The starting design was a 120-residue nanobody (VHH) directed at an NADPH-dependent FMN reductase-like domain-containing protein from Ligilactobacillus aviarius.

Target sequence, possibly a single domain of the protein: MPKIAVIYGSSRHNGTGDRVVNHFKKVASTIKDAEIKFLTVRDYDLPFFDDDVPLMVPDRQLTGNAQKWVEDVKDADGYLIITPEYNRSIPEVLKNGIDYLGYEIKGKPVKIVSYSINMAGGAKAATALVDMLHMLNAVALPTNTALSKAQEWLNADGSFNQDADGYKYNVETAQNAFQEIIYYANALKDSPYQK

Starting nanobody: QVKLQQSGGGLVQPGGSLRLSCAASESISNADIVGWYRQAPGNQRELVATIFSSGIIIYADSVKGRFTISRDNAKNTVYLQMNNLEPGDTAVYYCNLLLRRSPAVAVLYWGQGTQVTVSS

Computed backbone of the complex, before any changes:
Amino acid sequence: MPKIAVIYGSSRHNGTGDRVVNHFKKVASTIKDAEIKFLTVRDYDLPFFDDDVPLMVPDRQLTGNAQKWVEDVKDADGYLIITPEYNRSIPEVLKNGIDYLGYEIKGKPVKIVSYSINMAGGAKAATALVDMLHMLNAVALPTNTALSKAQEWLNADGSFNQDADGYKYNVETAQNAFQEIIYYANALKDSPYQK
Amino acid sequence: QVKLQQSGGGLVQPGGSLRLSCAASESISNADIVGWYRQAPGNQRELVATIFSSGIIIYADSVKGRFTISRDNAKNTVYLQMNNLEPGDTAVYYCNLLLRRSPAVAVLYWGQGTQVTVSS
């Protein structure tokens, strides 16, 4: 069974992102084919990255919350990253978390789920994130999931608002995202590219 | 690792009752979600009942009024009371919980499954 880490990159509390994460938690509770854990980047309390040691050094040592973050990220076969769009990119807290990573995600698949309160669904943040994942030698999956106007069709607890137009388009969206990352995590776990 | 040990299944006649138990090896006080699911042969797994950390309880339409989910945090156990059982309730029943391990980390755990058979 693959280990899937869902990484939630918002710095805001009680916003649209919390609804999206709560929805993904509900959907995850229906998934038996993977070990699933949720990592909330802001709650690691990571200091701003300022390490002088190159991150790609295999035996680098971290301490405190940074070590815990990197170990938790490393202990997965695939990732589902949930991100809003802040100023056409990912949030500073998510970028800081990524800046602590070296090759811990190398060769592992990543599904990007972006969201926003508008029709764009955070697409620019998703595009920016693909480039960052390639730098870390991760396998960014070929399609991103964009959750447009998510505050309209998700209640605070992550349940659907079935009166909203967006509900009908998104009934299976989170389930499909999980099935996709589970498929690729299994495939790459069983047949890793190593050089 | 948290282990979920299930018990209480078996064979029962239509109209009968069973109580399923799901005992966790650790405290469940920090569970964001506790739930029961079922899977009949050849079918997709379906929700039976869920308790959210808010206290909200959701039941599948097919079991409303017949099944009751509950939790006993002192015993680290989740229950499913099943009344007026029908042949359509025949399935393997799974409990799960999404347990908050730290402020930053929540992990999903599954029970091993319990067979429930309702036969005439």
């Amino acid at each position: 069974m693959p280990k899937i880490a869902v990484i939630y990159g918002s710095s805001r509390h009680n916003g649209t992102g919390d609804r999206v994460v709560n929805h993904f938690k509900k959907v995850a509770s229906t998934i038996k084919d993977a070990e699933i854990k949720f990592l909330t980047v802001r709650d690691y309390d990571l200091p701003f990255f300022d390490d002088d040691v190159p991150l790609m050094v295999p035996d680098r040592q971290l301490t405190g919350n940074a070590q815990k973050w990197v170990e938790d990220v490393k202990d997965a076969d695939g990732y589902l990253i949930i991100t809003p769009e802040y100023n056409r990119s990912i949030p500073e807290v998510l970028k800081n978390g990524i800046d602590y990573l070296g090759y811990e995600i190398k060769g592992k698949p990543v599904k990007i789920v972006s969201y926003s309160i508008n029709m764009a669904g955070g697409a620019k943040a998703a595009t920016a994130l693909v480039d960052m994942l390639h730098m870390l030698n991760a396998v960014a999956l070929p399609t991103n999931t964009a959750l447009s106007k998510a505050q309209e069709w998700l209640n605070a607890d992550g349940s659907f608002n079935q009166d909203a137009d967006g509900y009908k388009y998104n009934v299976e969206t989170a389930q499909n995202a999980f099935q996709e990352i589970i498929y690729y995590a299994n495939a790459l776990k069983d047949s890793p590219y190593q050089k | 690792q948290v282990k979920l040990q299930q018990s209480g299944g078996g064979l029962v006649q239509p109209g009968g009752s069973l109580r399923l138990s799901c005992a966790a090896s650790e405290s469940i006080s920090n569970a964001d979600i506790v739930g029961w699911y079922r899977q009949a042969p050849g079918n997709q797994r379906e929700l039976v009942a869920t308790i959210f950390s808010s206290g909200i309880i959701i039941y599948a339409d097919s079991v409303k009024g017949r099944f009751t989910i509950s939790r006993d945090n002192a015993k680290n156990t989740v229950y499913l009371q099943m009344n007026n059982l029908e042949p359509g309730d025949t399935a393997v029943y799974y409990c799960n919980l999404l347990l908050r391990r730290s402020p930053a980390v929540a992990v999903l755990y599954w029970g091993q499954g319990t067979q429930v058979t309702v036969s005439s």

Every structure and binding effect described here was computed, and none was measured. Residues are numbered sequentially along each chain, without an antibody numbering scheme.

The nanobody sat against a target helix, the loop after it and the following strand. Its CDR3 ran alongside that strand, with binder A104, A106 and L108 making backbone hydrogen bonds to target T40, F38 and I36. Nearby, binder L98 rested against target K25 and F38, and binder S102 hydrogen-bonded to target K68. From CDR1 and CDR2, binder D32, I33 and F52 met the helix around target K25 and K26. Framework residues Y37, R45, Y94 and W110 of the binder, along with its CDR3 residue N96, covered the end of the helix and the loop, from target S29 to K32. Each candidate carried substitutions in the binder and was compared with the running best, initially this design.

The predicted effect of I33->A on binding was unfavorable. In CDR1, the isoleucine had lain against target K25 and K26, whereas alanine kept no steady contact with the target. Binder Y37 also lost a hydrogen bond to target S29, and binder W110 lost contact with target K32. Lysines have long hydrocarbon stems that a nonpolar side chain can cover, and a methyl group was probably too short to do so.

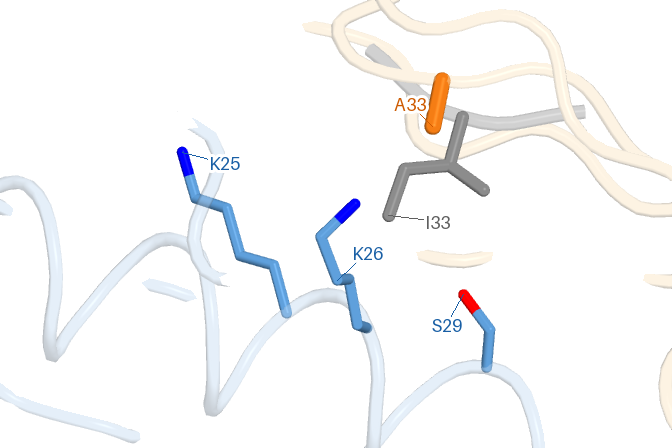
The I33->A substitution beside target K25, K26 and S29, with the old side chain in gray, the new one in orange and target residues in blue. Only one of the repeated predictions is pictured each time, with dashes for its possible hydrogen bonds; the text follows the consensus of the predictions, so the two can differ.

There was reason to expect that D32->F would make binding much weaker. This CDR1 aspartate had formed a salt bridge with target K25, and with phenylalanine the nanobody could no longer be placed reliably on the target. Losing the charge partner for the lysine is a plausible cause, although the bulk of the ring may also have mattered.

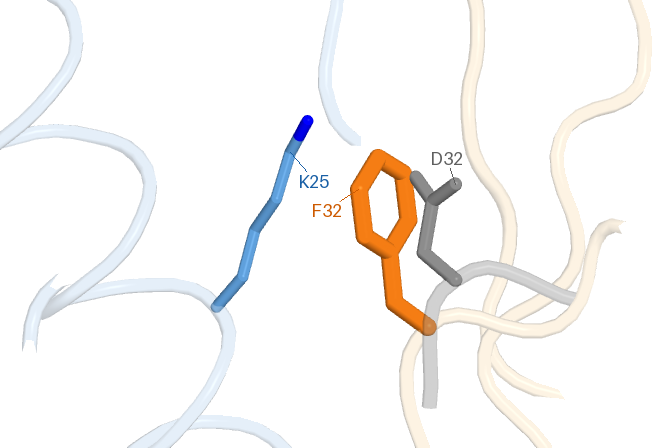
Binder D32->F shown with target K25.

With I56->R, affinity for the target would probably stay about where it was. The CDR2 isoleucine had only grazed target D157, in a loop, and arginine formed a salt bridge with it. An exposed charge pair may earn little more than it costs to strip away water and immobilize a long side chain. The starting design remained the running best.

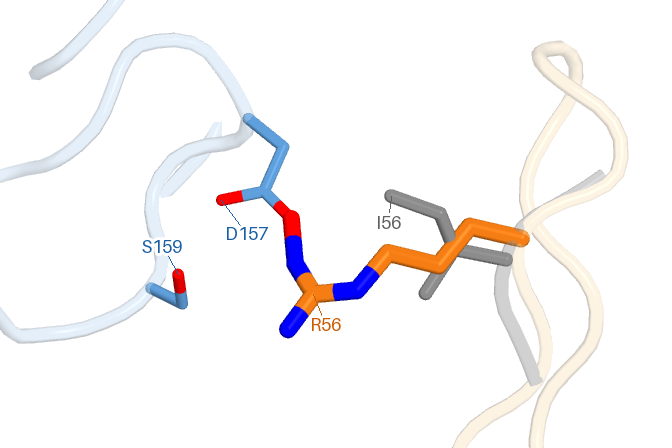
Binder I56->R near target D157 and S159.

Between the running best and the A104->M candidate, the running best was predicted to be the better binder by a wide margin. The CDR3 alanine had paired with the backbone of target T40 while nestling against target D43 and Y44. Methionine left the model without a trustworthy binding arrangement. It can make the same backbone bond, so the likelier problem was a long side chain in a space suited to a short one.

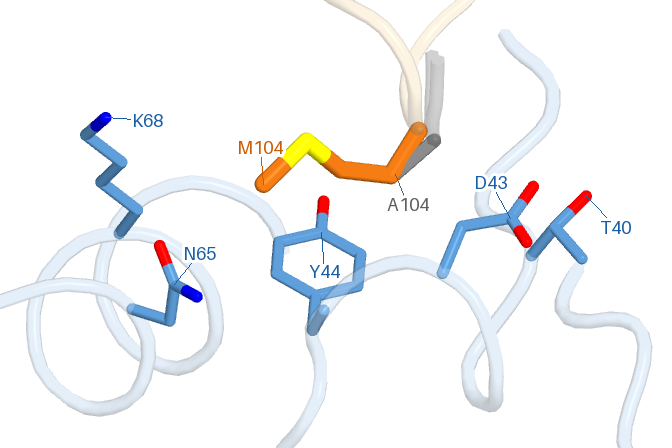
Binder A104->M among target T40, D43, Y44, N65 and K68.

The substitution V107->I brought essentially no change in predicted binding. Both side chains leaned on target K37 from CDR3, though binder W110 lost its contact with target S29 in the candidate. Valine and isoleucine are both beta-branched and comfortable in a strand, and the extra carbon apparently found nothing useful to do. Valine was retained.

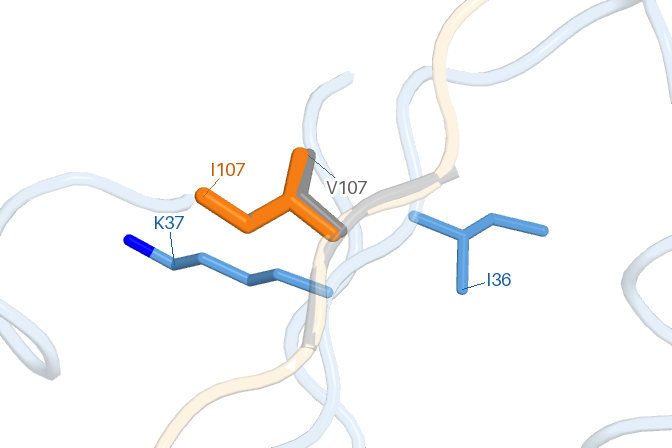
Binder V107->I alongside target I36 and K37.

Predicted affinity for the A106->P candidate fell sharply. The alanine had been in the middle of the CDR3 pairing, hydrogen-bonded backbone to backbone with target F38, and the proline version yielded no dependable complex. Proline has no amide hydrogen to donate and its ring restricts the backbone, either of which could have disrupted the pairing with the target strand.

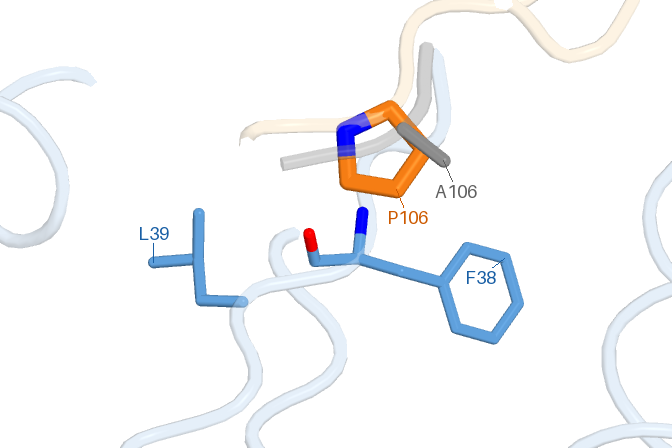
Binder A106->P opposite target F38 and L39.

The computed effect of V107->R on binding was strongly unfavorable. Valine had rested against target K37, while with arginine the binding mode became uncertain. Since isoleucine had been tolerated here, a little extra size was evidently acceptable. Arginine, however, is much longer, lacks beta-branching and would bring a positive charge close to the lysine, and any of these could have been responsible.

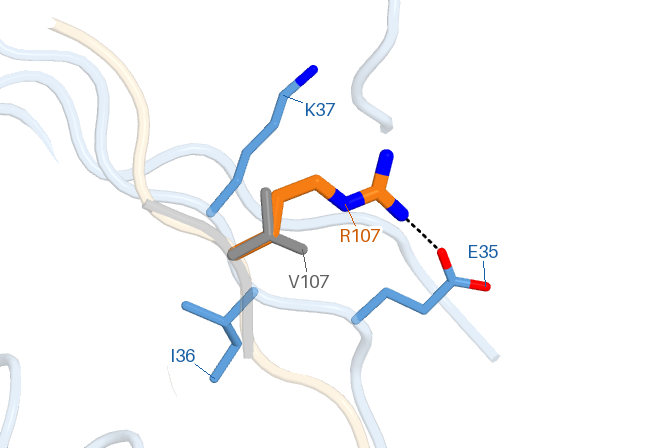
Binder V107->R with target E35, I36 and K37.

The modelling gave reason to expect far weaker binding from S102->L. The serine in CDR3 had hydrogen-bonded to target K68, and no convincing placement emerged for the leucine candidate. Leucine cannot make that side-chain bond, and it may also have crowded the site or altered the shape of the loop. The available contacts could not separate these explanations.

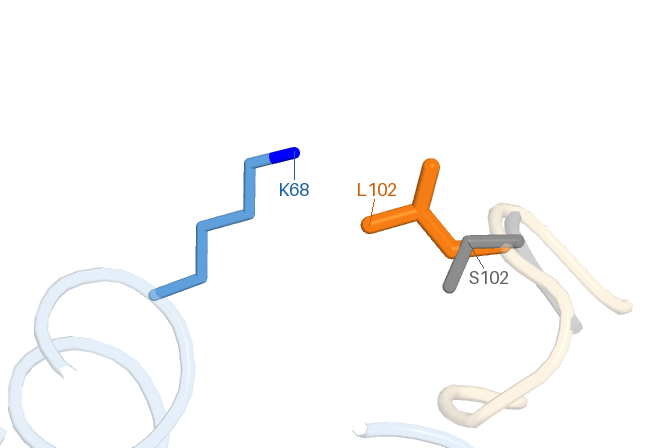
Binder S102->L next to target K68.

In the event of F52->H, affinity was expected to stay roughly level. The CDR2 phenylalanine had lain against target K26, and histidine preserved that contact while adding a hydrogen bond to the same lysine. The new bond may simply have offset the exchange of a hydrophobic ring for a more polar one. The substitution was not carried forward.

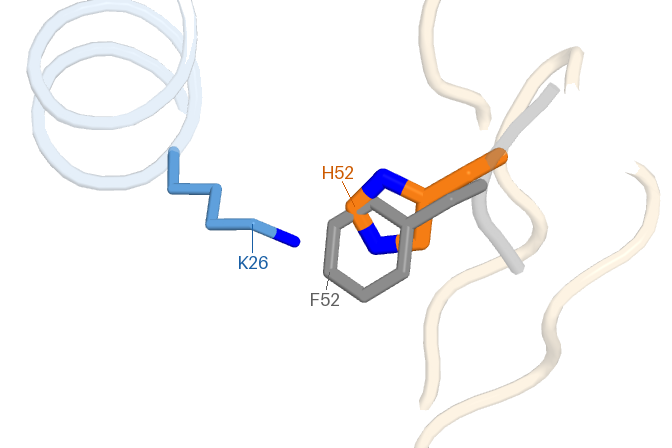
Binder F52->H against target K26.

Of the running best and a candidate combining F52->L with I56->R, the candidate was the better predicted binder. Leucine maintained the contact with target K26. Arginine, replacing a marginal contact, formed a salt bridge with target D157 and a hydrogen bond to target S159, and binder S54 gained a hydrogen bond to target D157.

I56->R alone had made little difference, and F52->L was never tried alone, so the gain could have come from the leucine or from the combination. One possibility is that removing the ring let CDR2 settle more closely against the target loop. Both substitutions entered the running best.

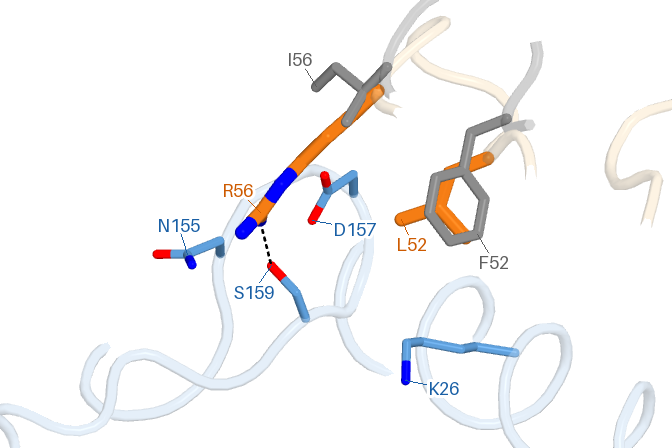
Binder F52->L and I56->R with target K26, N155, D157 and S159.

The substitution I58->D produced an improvement in predicted binding. This CDR2 isoleucine had scarcely reached target K26, but aspartate formed a salt bridge with it, and binder I33 gained a contact with target S29. The lysine probably benefited from having a charge partner in addition to the nonpolar cover supplied by binder I33 and L52. The candidate became the running best.

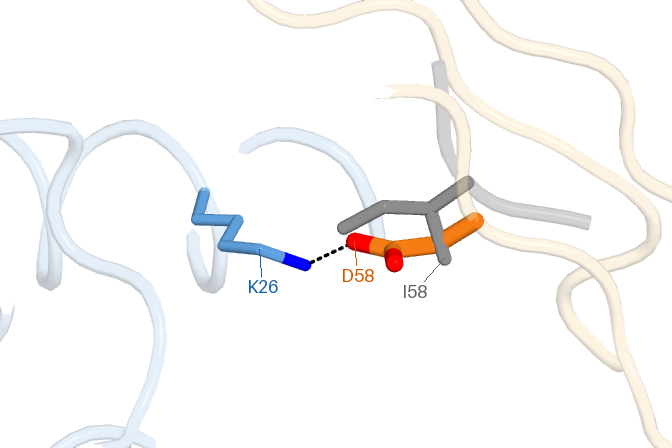
Binder I58->D beside target K26.

Predicted affinity went down for L108->A. Alanine kept the CDR3 backbone bond with target I36 but gave up the leucine's side-chain contacts with target S29 and I36. Binder N96 also lost its hydrogen bond to the backbone of target S29. New contacts from binder Y94, N96 and W110 to target K32, S29 and T30, respectively, did not compensate. Backbone pairing alone thus seemed insufficient here, with the leucine also helping to fill the space between the target's helix and strand.

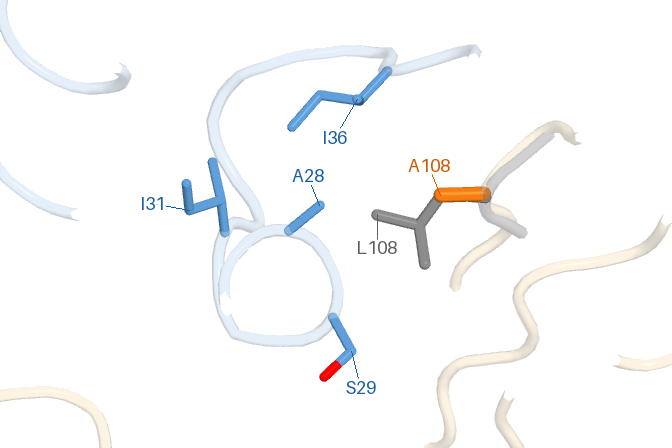
Binder L108->A near target A28, S29, I31 and I36.

For N96->R, the modelled effect on binding was unfavorable. The asparagine, at the base of CDR3, had hydrogen-bonded to the backbone of target S29. Arginine bonded instead to the backbones of target A28 and I31 while lying against target S29. Binder L108 gained contact with target A28, but binder L98 lost contact with target F38. The new bonds do not explain the decline, though accommodating a long, charged side chain may have disturbed the neighboring packing.

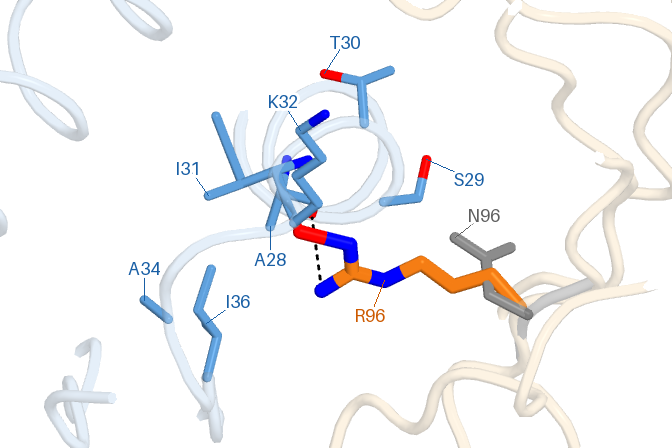
Binder N96->R with the target stretch from A28 to K32, plus A34 and I36.

There was reason to expect that D32->Y together with N96->D would weaken binding greatly. Tyrosine only brushed target K25, where aspartate had made a salt bridge. The new aspartate at binder position 96 touched target S29 but lacked the asparagine's backbone hydrogen bond, as would be expected of a side chain that normally cannot donate one. Binder W110 picked up a contact with target T30. The decline was consistent with the earlier D32->F result, but it could not be apportioned between the two substitutions.

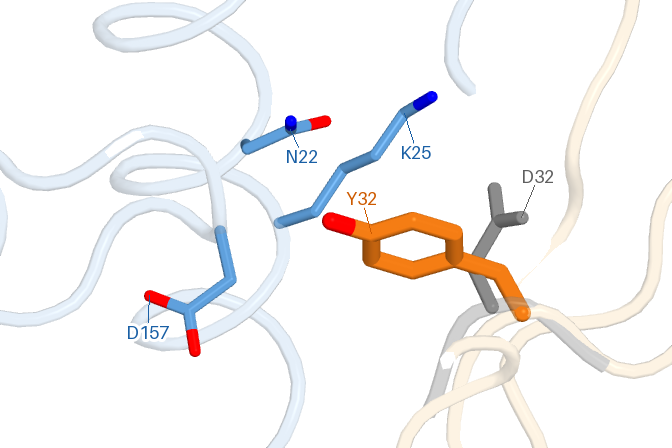
Binder D32->Y near target N22, K25 and D157.

With A106->V, affinity would probably stay much the same. Valine preserved the backbone bond with target F38, while binder L108 lost contact with target S29. Set beside the proline result, this suggested that the position needed a backbone able to pair with the strand and had little to gain from a slightly larger side chain. Alanine stayed in the running best.

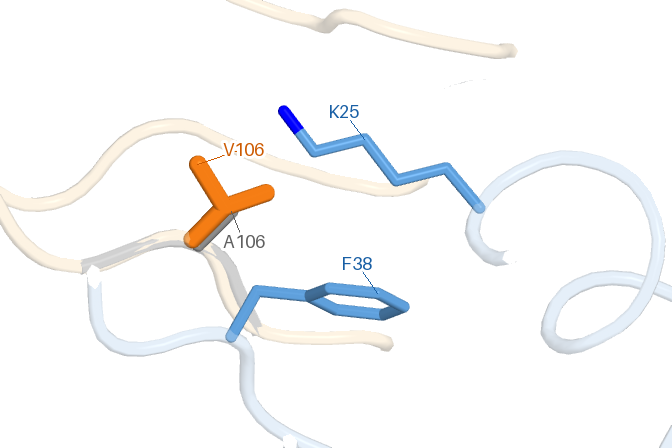
Binder A106->V with target K25 and F38.

Compared with the I33->S candidate, the running best was predicted to bind better. By this stage the isoleucine was in contact with target K25, K26 and S29, whereas serine made only a glancing contact with target S29. As with alanine, a short side chain seemed to leave the helix surface uncovered, and the hydroxyl found no evident partner.

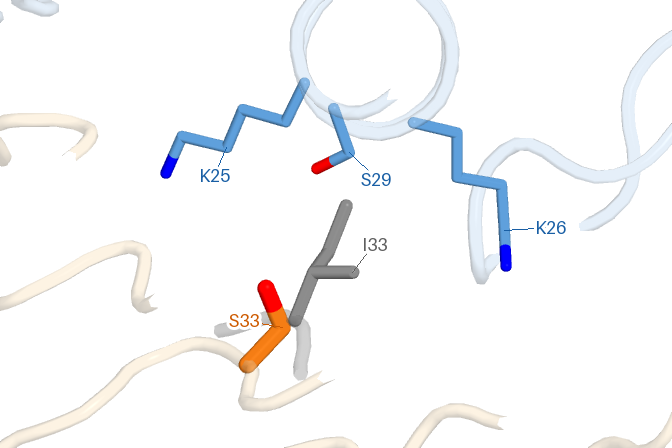
Binder I33->S facing target K25, K26 and S29.

The change I33->L led to an improvement in computed binding. Leucine kept the contacts with target K26 and S29 but not the one with target K25, and the framework contacts shifted. Binder R45 exchanged its contact with target K32 for a salt bridge to target D33, binder L47 reached target T30, and binder Y94 gained packing against target K32. Meanwhile, binder Y37 lost packing against target S29, and binder W110 lost its hydrogen bond to the backbone of target I31.

Unlike alanine and serine, leucine retained the isoleucine's nonpolar bulk, and its different branching may have let the whole nanobody seat more favorably. The local contacts alone did not explain the gain. This substitution was carried forward.

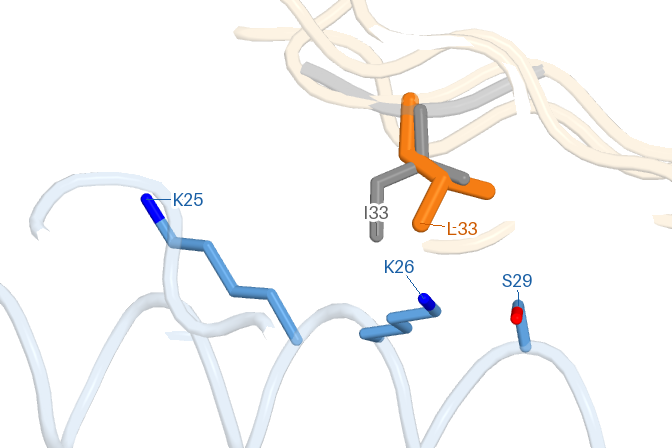
Binder I33->L alongside target K25, K26 and S29.

The best design overall carried I33->L, F52->L, I56->R and I58->D. It was predicted to bind far better than the starting design, and its interface was modelled with confidence.

Final nanobody: QVKLQQSGGGLVQPGGSLRLSCAASESISNADLVGWYRQAPGNQRELVATILSSGRIDYADSVKGRFTISRDNAKNTVYLQMNNLEPGDTAVYYCNLLLRRSPAVAVLYWGQGTQVTVSS

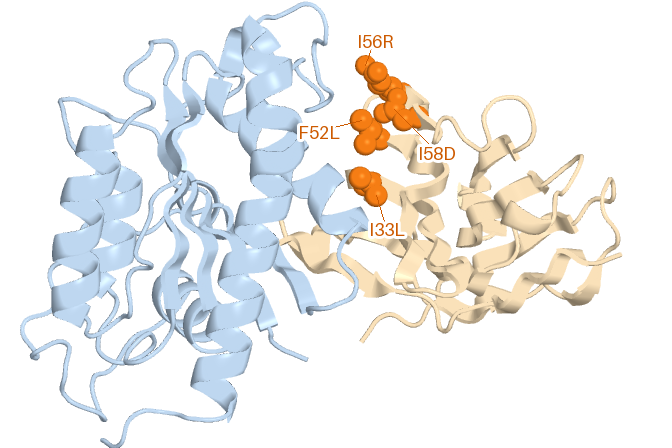
The whole final complex, with the target in pale blue, the binder in pale orange and the side chains that differ from the start as orange spheres.

For this target, the predictions favor a CDR3 that pairs with the strand at target I36, F38 and T40. That meant a small side chain at binder position 104, alanine or valine at 106, valine or isoleucine at 107, and leucine at 108. They also favor keeping asparagine at binder position 96 and serine at 102, although the serine's bond to target K68 was not evident in the final model.

On the helix, the predictions favor meeting the lysines with both charge and nonpolar cover: binder D32 for target K25, binder D58 for target K26, and leucines at binder positions 33 and 52. Binder R56, which in the final model hydrogen-bonded to target S159, was supported only in combination with binder L52. The binder's framework completed the interface from target S29 to D33, but was not itself varied.

The binder changes to avoid, according to these predictions, are an aromatic residue in place of D32, short side chains at 33 or 108, methionine at 104, proline at 106, leucine at 102, and arginine at 96 or 107. A new hydrogen bond or salt bridge did not by itself guarantee better predicted binding, so each is best judged together with the packing around it.